# Designing a minibinder against the ThsB TIR-like domain

The target is a bacterial Thoeris protein, ThsB, which contains a TIR-like domain. The site is a largely helical surface whose nonpolar side chains are bordered by charged residues and loops.

Target sequence: MGKIRHKVFISYHHEDQEEVDQFIKTFDDERDVFIRRGLGLSMEDDIVKSDDTDYVMRRIRELYLKDSTVTIVLLGKCTWARKYVDWEIQSSLRQGETVTPNGLLGIKLPSYNNNGYPNRLNLNLLNEGESDCYARVKEYPSRKDSLSNWIDDAFDARTNRKSLINNPRDRFKNNRSC

The binder has 78 residues and lays two helices across this site.

Starting design: MSKKKNKNGKTKKEQNIEELKILFRRLKIIPIGINKLQKQVITGTTKASKEQIIEDFEFLFFTYERTILEIKKVIKKL

Computed backbone of the complex, before any changes:
Amino acid sequence: MGKIRHKVFISYHHEDQEEVDQFIKTFDDERDVFIRRGLGLSMEDDIVKSDDTDYVMRRIRELYLKDSTVTIVLLGKCTWARKYVDWEIQSSLRQGETVTPNGLLGIKLPSYNNNGYPNRLNLNLLNEGESDCYARVKEYPSRKDSLSNWIDDAFDARTNRKSLINNPRDRFKNNRSC
Amino acid sequence: MSKKKNKNGKTKKEQNIEELKILFRRLKIIPIGINKLQKQVITGTTKASKEQIIEDFEFLFFTYERTILEIKKVIKKL
Repeated sequence: MGKIRHKVFISYHHEDQEEVDQFIKTFDDERDVFIRRGLGLSMEDDIVKSDDTDYVMRRIRELYLKDSTVTIVLLGKCTWARKYVDWEIQSSLRQGETVTPNGLLGIKLPSYNNNGYPNRLNLNLLNEGESDCYARVKEYPSRKDSLSNWIDDAFDARTNRKSLINNPRDRFKNNRSC
Repeated sequence: MSKKKNKNGKTKKEQNIEELKILFRRLKIIPIGINKLQKQVITGTTKASKEQIIEDFEFLFFTYERTILEIKKVIKKL
């Protein structure tokens, strides 16, 4: 029985690289790539020919996300302070007529010290008085099947909970002090 | 530090090569986006606000720098 696998984009702070590498090493089987379409020269031709800057930027953002369907934010000590983590979450949560958002999952790294989460992740977690939310945050997984289930849930949210996405246009202009 | 999976050593190397292909594709495409954006700004054909234009350039420059850093890391794993 083959496992359904999802292409995952990992957003993280570069100072957490060692823990991120260990996470990937431990759980790599949960991130295997489905490559169904060629994105090489035909994608480049499409971008070269387009006069629509919004379209070009959308395609570049999709390529940056490595054509993933789920985004994991690996939460370390200072991840909350990084503007590009905010930007990567914002790009992950874009939706529109031709844009399906990525699922969103936060996972605490062993070094996480309760400094908080990226603001945009918080906007998609359960707030007081709400019955559900788009994203989840989990502790560092002890088992591969737990991680697989969390990724599956995040993938399903793209259709089942997308109305709950909170993705304002305003974003961090600068890194914050951590 | 790579996994010691002799049965799958070829598979790990294949994973790194596929990642490298994706990264070089990004490296090639980002300058194209920069050039199109600057042309639309210079010719006045953009509908985007000044703030959106600045944000798009900042994203393109950051992703270019990050792509170079990621390539350096993957090359060390080959």

Every structure and outcome here is computed, and none has been confirmed by experiment. Each new design is made from the best design so far and compared with it, and all changes are in the binder.

## Helix 2 and the target's tyrosines

The first design carries F62D. Binder F62, on helix 2, rests against target Y64 and Y84. In silico, this change should lower affinity, so it is set aside. The variant has no reliable modelled placement, but a small, charged aspartate is probably a poor substitute for a ring beside two tyrosines.

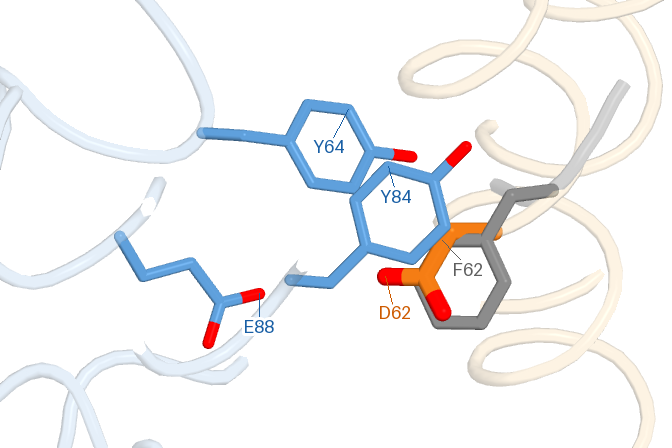
F62D is shown near target Y64, Y84 and E88, with the old side chain gray, the new one orange and target residues blue. Here and below, any dashes link polar atoms that lie close in one sampled model; only those that persist from model to model count as bonds in the text.

Q15E+F62D pairs the same replacement with a change at binder Q15, a helix 1 residue without a lasting target contact. The predicted effect on binding is a decrease, and the starting design stands. Placement is again uncertain. F62D may be explanation enough, leaving the role of Q15E unclear.

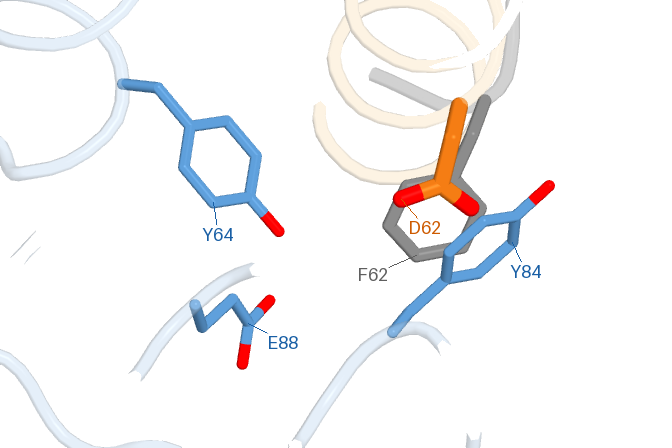
F62D, overlaid on the earlier design's pose, appears with target Y64, Y84 and E88.

## The connecting loop and the middle of the site

A48K lies in the loop between the binder's helices, where alanine makes no consistent contact. Given this change, the binder is predicted to bind better, and A48K is carried forward. The lysine forms a hydrogen bond with target T53 and a salt bridge with target D54. Its length and positive charge likely let it engage partners that alanine cannot reach.

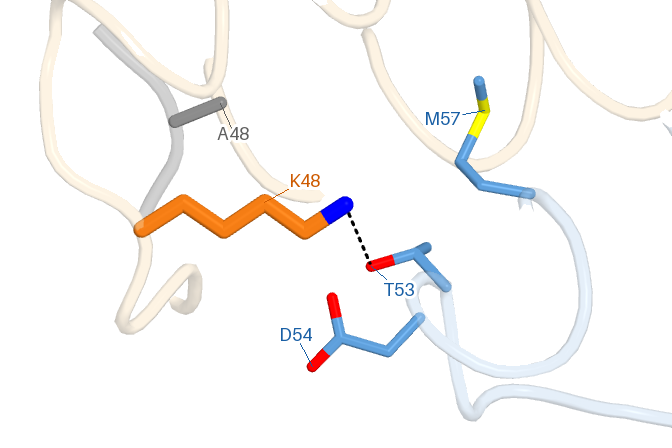
A48K is shown with target T53, D54 and M57.

L60V shortens a helix 2 leucine that lies against target M57 and I60. What follows is a predicted impairment of binding, so leucine stays. Valine still meets target M57 but loses I60, and several contacts elsewhere rearrange. Nonpolar character alone seems insufficient here without leucine's reach.

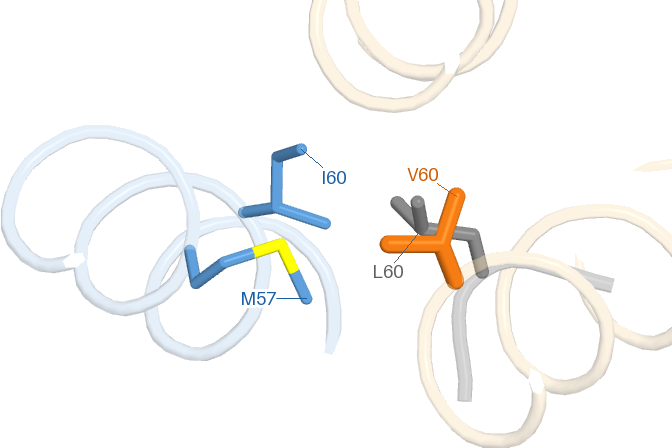
L60V is shown with target M57 and I60.

## Polar contacts and the aromatic patch

Q40E+F62D alters both helices. Binder Q40 hydrogen-bonds to target T53 and the backbone of D51, while binder F62 now touches target Y64, Y84 and W87. By computation, the pair should lower affinity, and neither change is kept. The binder shifts: its E40 retains only target T53, and its D62 finds no stable partner. Lost aromatic packing is a plausible cause, though Q40E may contribute.

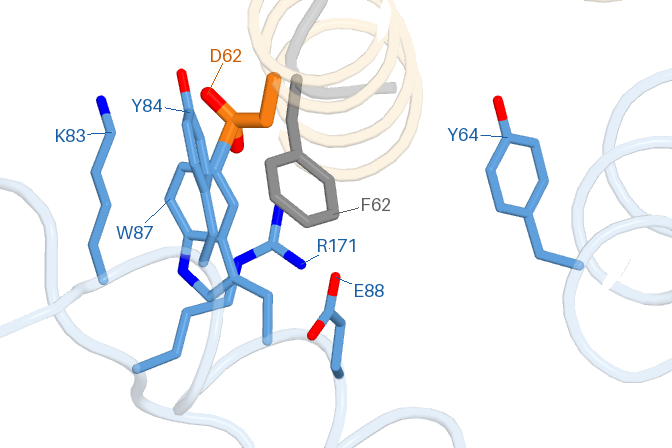
F62D is shown with target Y64, K83, Y84, W87, E88 and R171.

E65F replaces a helix 2 glutamate that leans on target Y84 and hydrogen-bonds to it. The predicted result is a large decrease in binding, so glutamate remains. No dependable arrangement of the complex emerges. Phenylalanine cannot make that hydrogen bond, which may account for part of the loss.

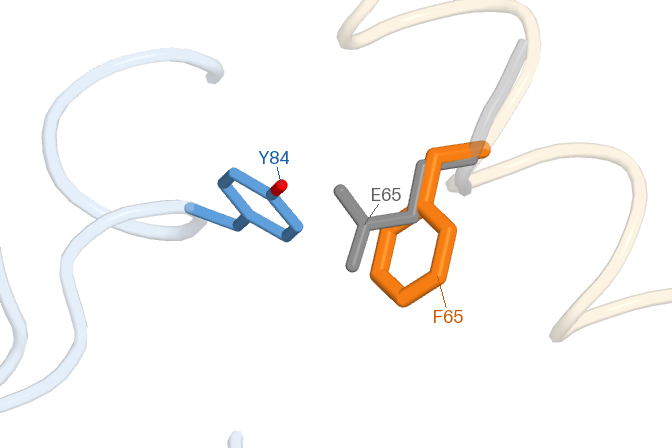
E65F, overlaid on the earlier design's pose, appears with target Y84.

## The binder's loops

K7T sits near the binder's N terminus, where lysine hydrogen-bonds to the backbone of target E30. With this change, the binder is expected to bind about as well as before, and the best design so far keeps K7. Threonine rests against target E30 without the hydrogen bond, suggesting that this peripheral bond matters little.

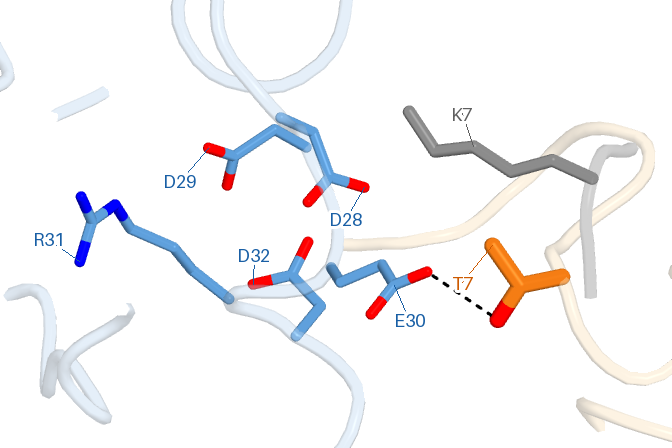
K7T is shown with target D28, D29, E30, R31 and D32.

K48R exchanges one positive side chain for another at the loop position that meets target T53 and D54. Weaker binding is predicted to follow, so lysine is retained. Arginine preserves the salt bridge to target D54 but not the hydrogen bond to T53, and some helix 1 contacts disappear. The geometry of the charged group apparently matters along with its charge.

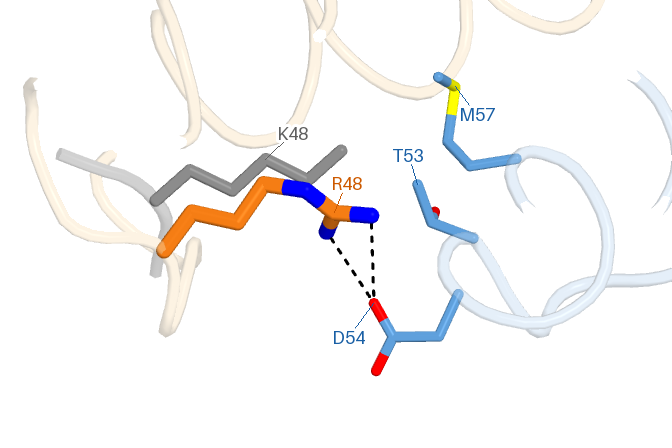
K48R is shown with target T53, D54 and M57.

## The packing faces of both helices

F59V removes a helix 2 ring that contacts target M57, I60 and R61. In silico, it should lower affinity sharply, and it is dropped. The new contacts cannot be assigned with confidence. Valine is smaller and less suited to helices, so it may leave a gap or unsettle helix 2.

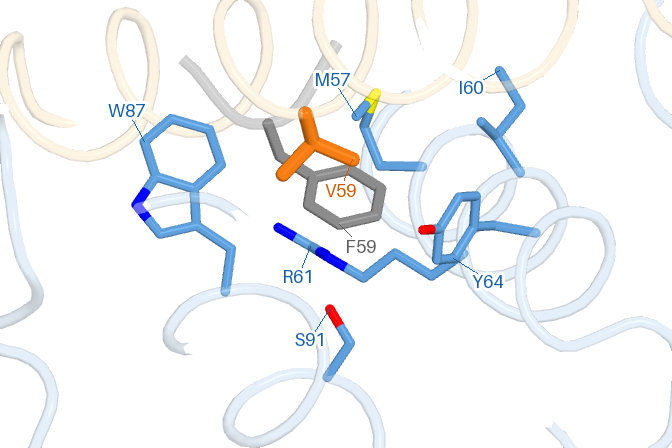
F59V is shown with target M57, I60, R61, Y64, W87 and S91.

L37R changes a helix 1 leucine that only grazes target T53. Given arginine here, the binder is predicted to bind far worse, so leucine stays. The variant cannot be placed reliably, and the faint original contact does not explain so large an effect. Perhaps there is no room for a long, charged side chain.

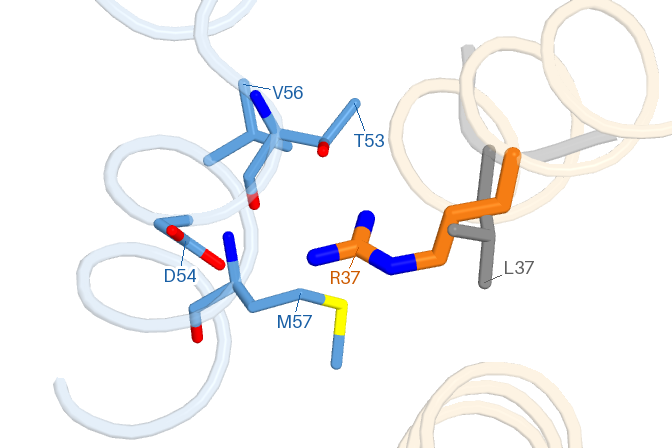
L37R, overlaid on the earlier design's pose, appears with target T53, D54, V56 and M57.

F62N puts a neutral amide in place of the ring that meets target Y64, Y84 and W87. The computed effect on binding is a decrease, and the change is not kept. The binder moves, leaving its N62 just brushing target Y12 and Q17. Since asparagine is uncharged, aspartate's charge is probably not the whole problem at this position: both replacements remove the ring.

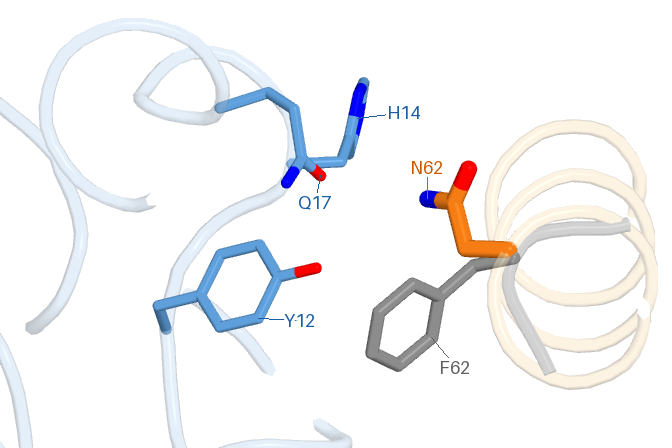
F62N is shown with target Y12, H14 and Q17, with the old binder overlaid on the new pose.

R26F replaces a helix 1 arginine lying against target L63 and Y64. What follows is a predicted enhancement of binding, and R26F joins A48K. Phenylalanine touches target L63, while a few contacts elsewhere are lost, so contacts alone do not explain the gain. A nonpolar ring may be less costly to bury here than a charge.

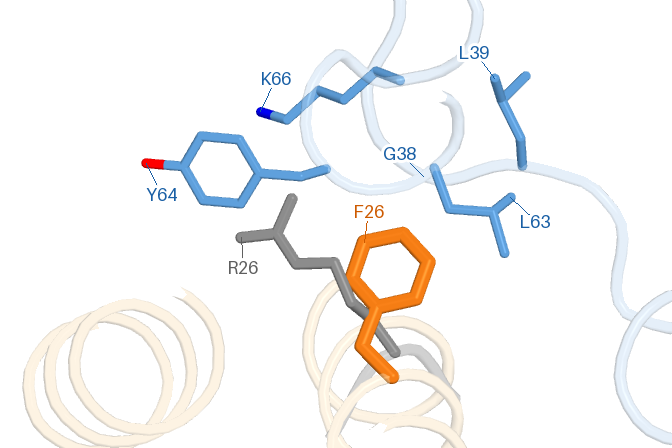
R26F is shown with target G38, L39, L63, Y64 and K66.

F62H substitutes a smaller, more polar ring for the phenylalanine beside target Y64, Y84 and W87. As modelled, it should lower affinity, so phenylalanine remains. Histidine keeps target Y84 and W87 but loses Y64. Together with aspartate and asparagine, it suggests that this patch prefers a large, nonpolar side chain.

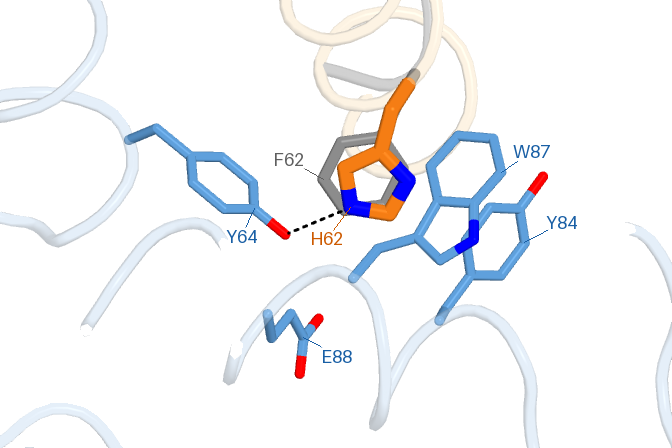
F62H is shown with target Y64, Y84, W87 and E88.

## Helix 1 and the target's loops

I22F+K36N changes two helix 1 residues. Binder I22 touches target G38, while binder K36 lies against target V48 and V56 and hydrogen-bonds to the target backbone at V48 and S50. Given both changes, the binder is expected to bind better, and both are carried forward. Binder F22 reaches target L41, M43 and L63, while binder N36 keeps the bond to target S50 and meets T53. Broader nonpolar packing by the ring could explain the gain, but neither change is tested alone.

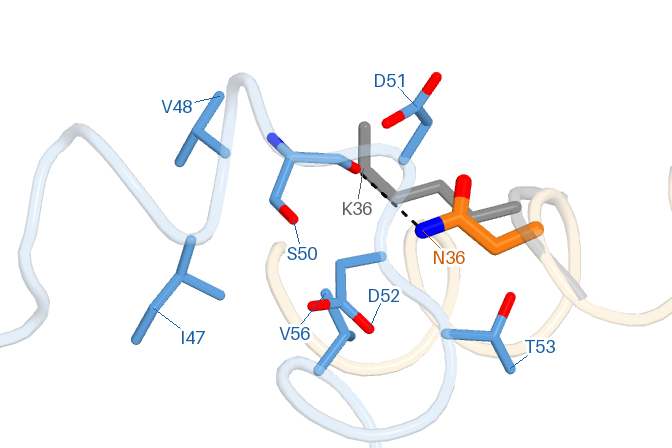
K36N is shown with target I47, V48, S50, D51, D52, T53 and V56.

E19Y replaces a helix 1 glutamate that rests on target R37 and forms salt bridges with target R37 and K66. The predicted effect on binding is an increase, and the change is kept. Tyrosine lies against both target residues and hydrogen-bonds to K66. Arginine and lysine have nonpolar stems, so packing a ring along them may more than repay the lost salt bridges.

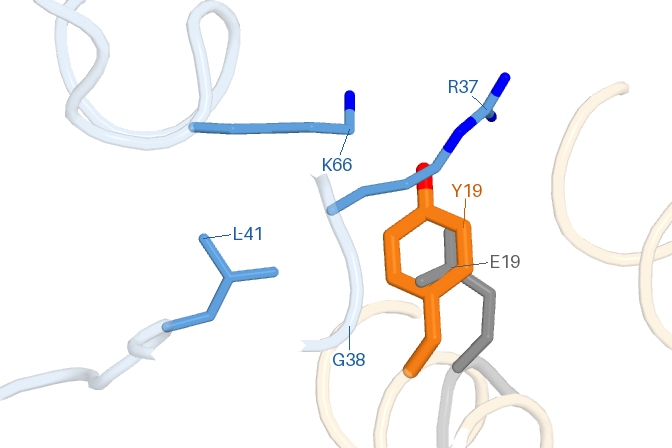
E19Y is shown with target R37, G38, L41 and K66.

## The whole interface

The best design overall carries E19Y+I22F+R26F+K36N+A48K. It is predicted to bind far better than the starting design, and its interface is modelled with confidence.

Final design: MSKKKNKNGKTKKEQNIEYLKFLFRFLKIIPIGINNLQKQVITGTTKKSKEQIIEDFEFLFFTYERTILEIKKVIKKL

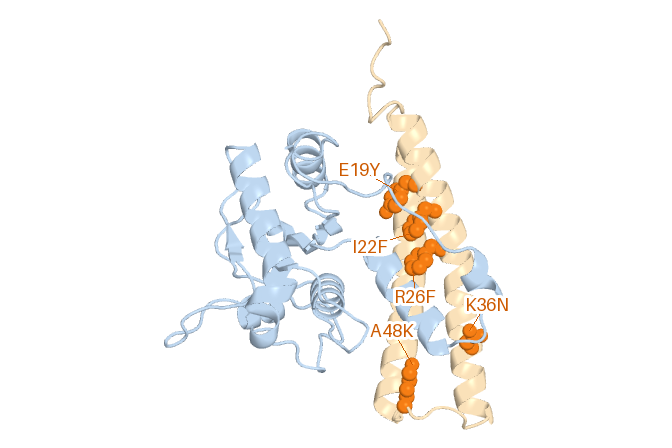
The final complex shows the target in pale blue, the binder in pale orange and the side chains that differ from the start as orange spheres.

On the binder's helix 1, the predictions favor aromatic side chains: Y19 against target R37 and K66, and F26, which in the final complex meets target M43, I60, L63 and Y64. Binder F22 and N36 are supported only as a pair. On the binder's helix 2, they favor large nonpolar residues, with F59 and L60 along the target helix from M57 to Y64, and F62 at target Y64, Y84 and W87.

Around this core, the predictions prefer lysine at binder position 48, opposite target D54, and glutamate over phenylalanine at 65, while position 7 accepts lysine or threonine. They argue against shrinking binder positions 59 or 60 to valine, placing a polar or charged residue at 62, and using arginine at 37 or 48.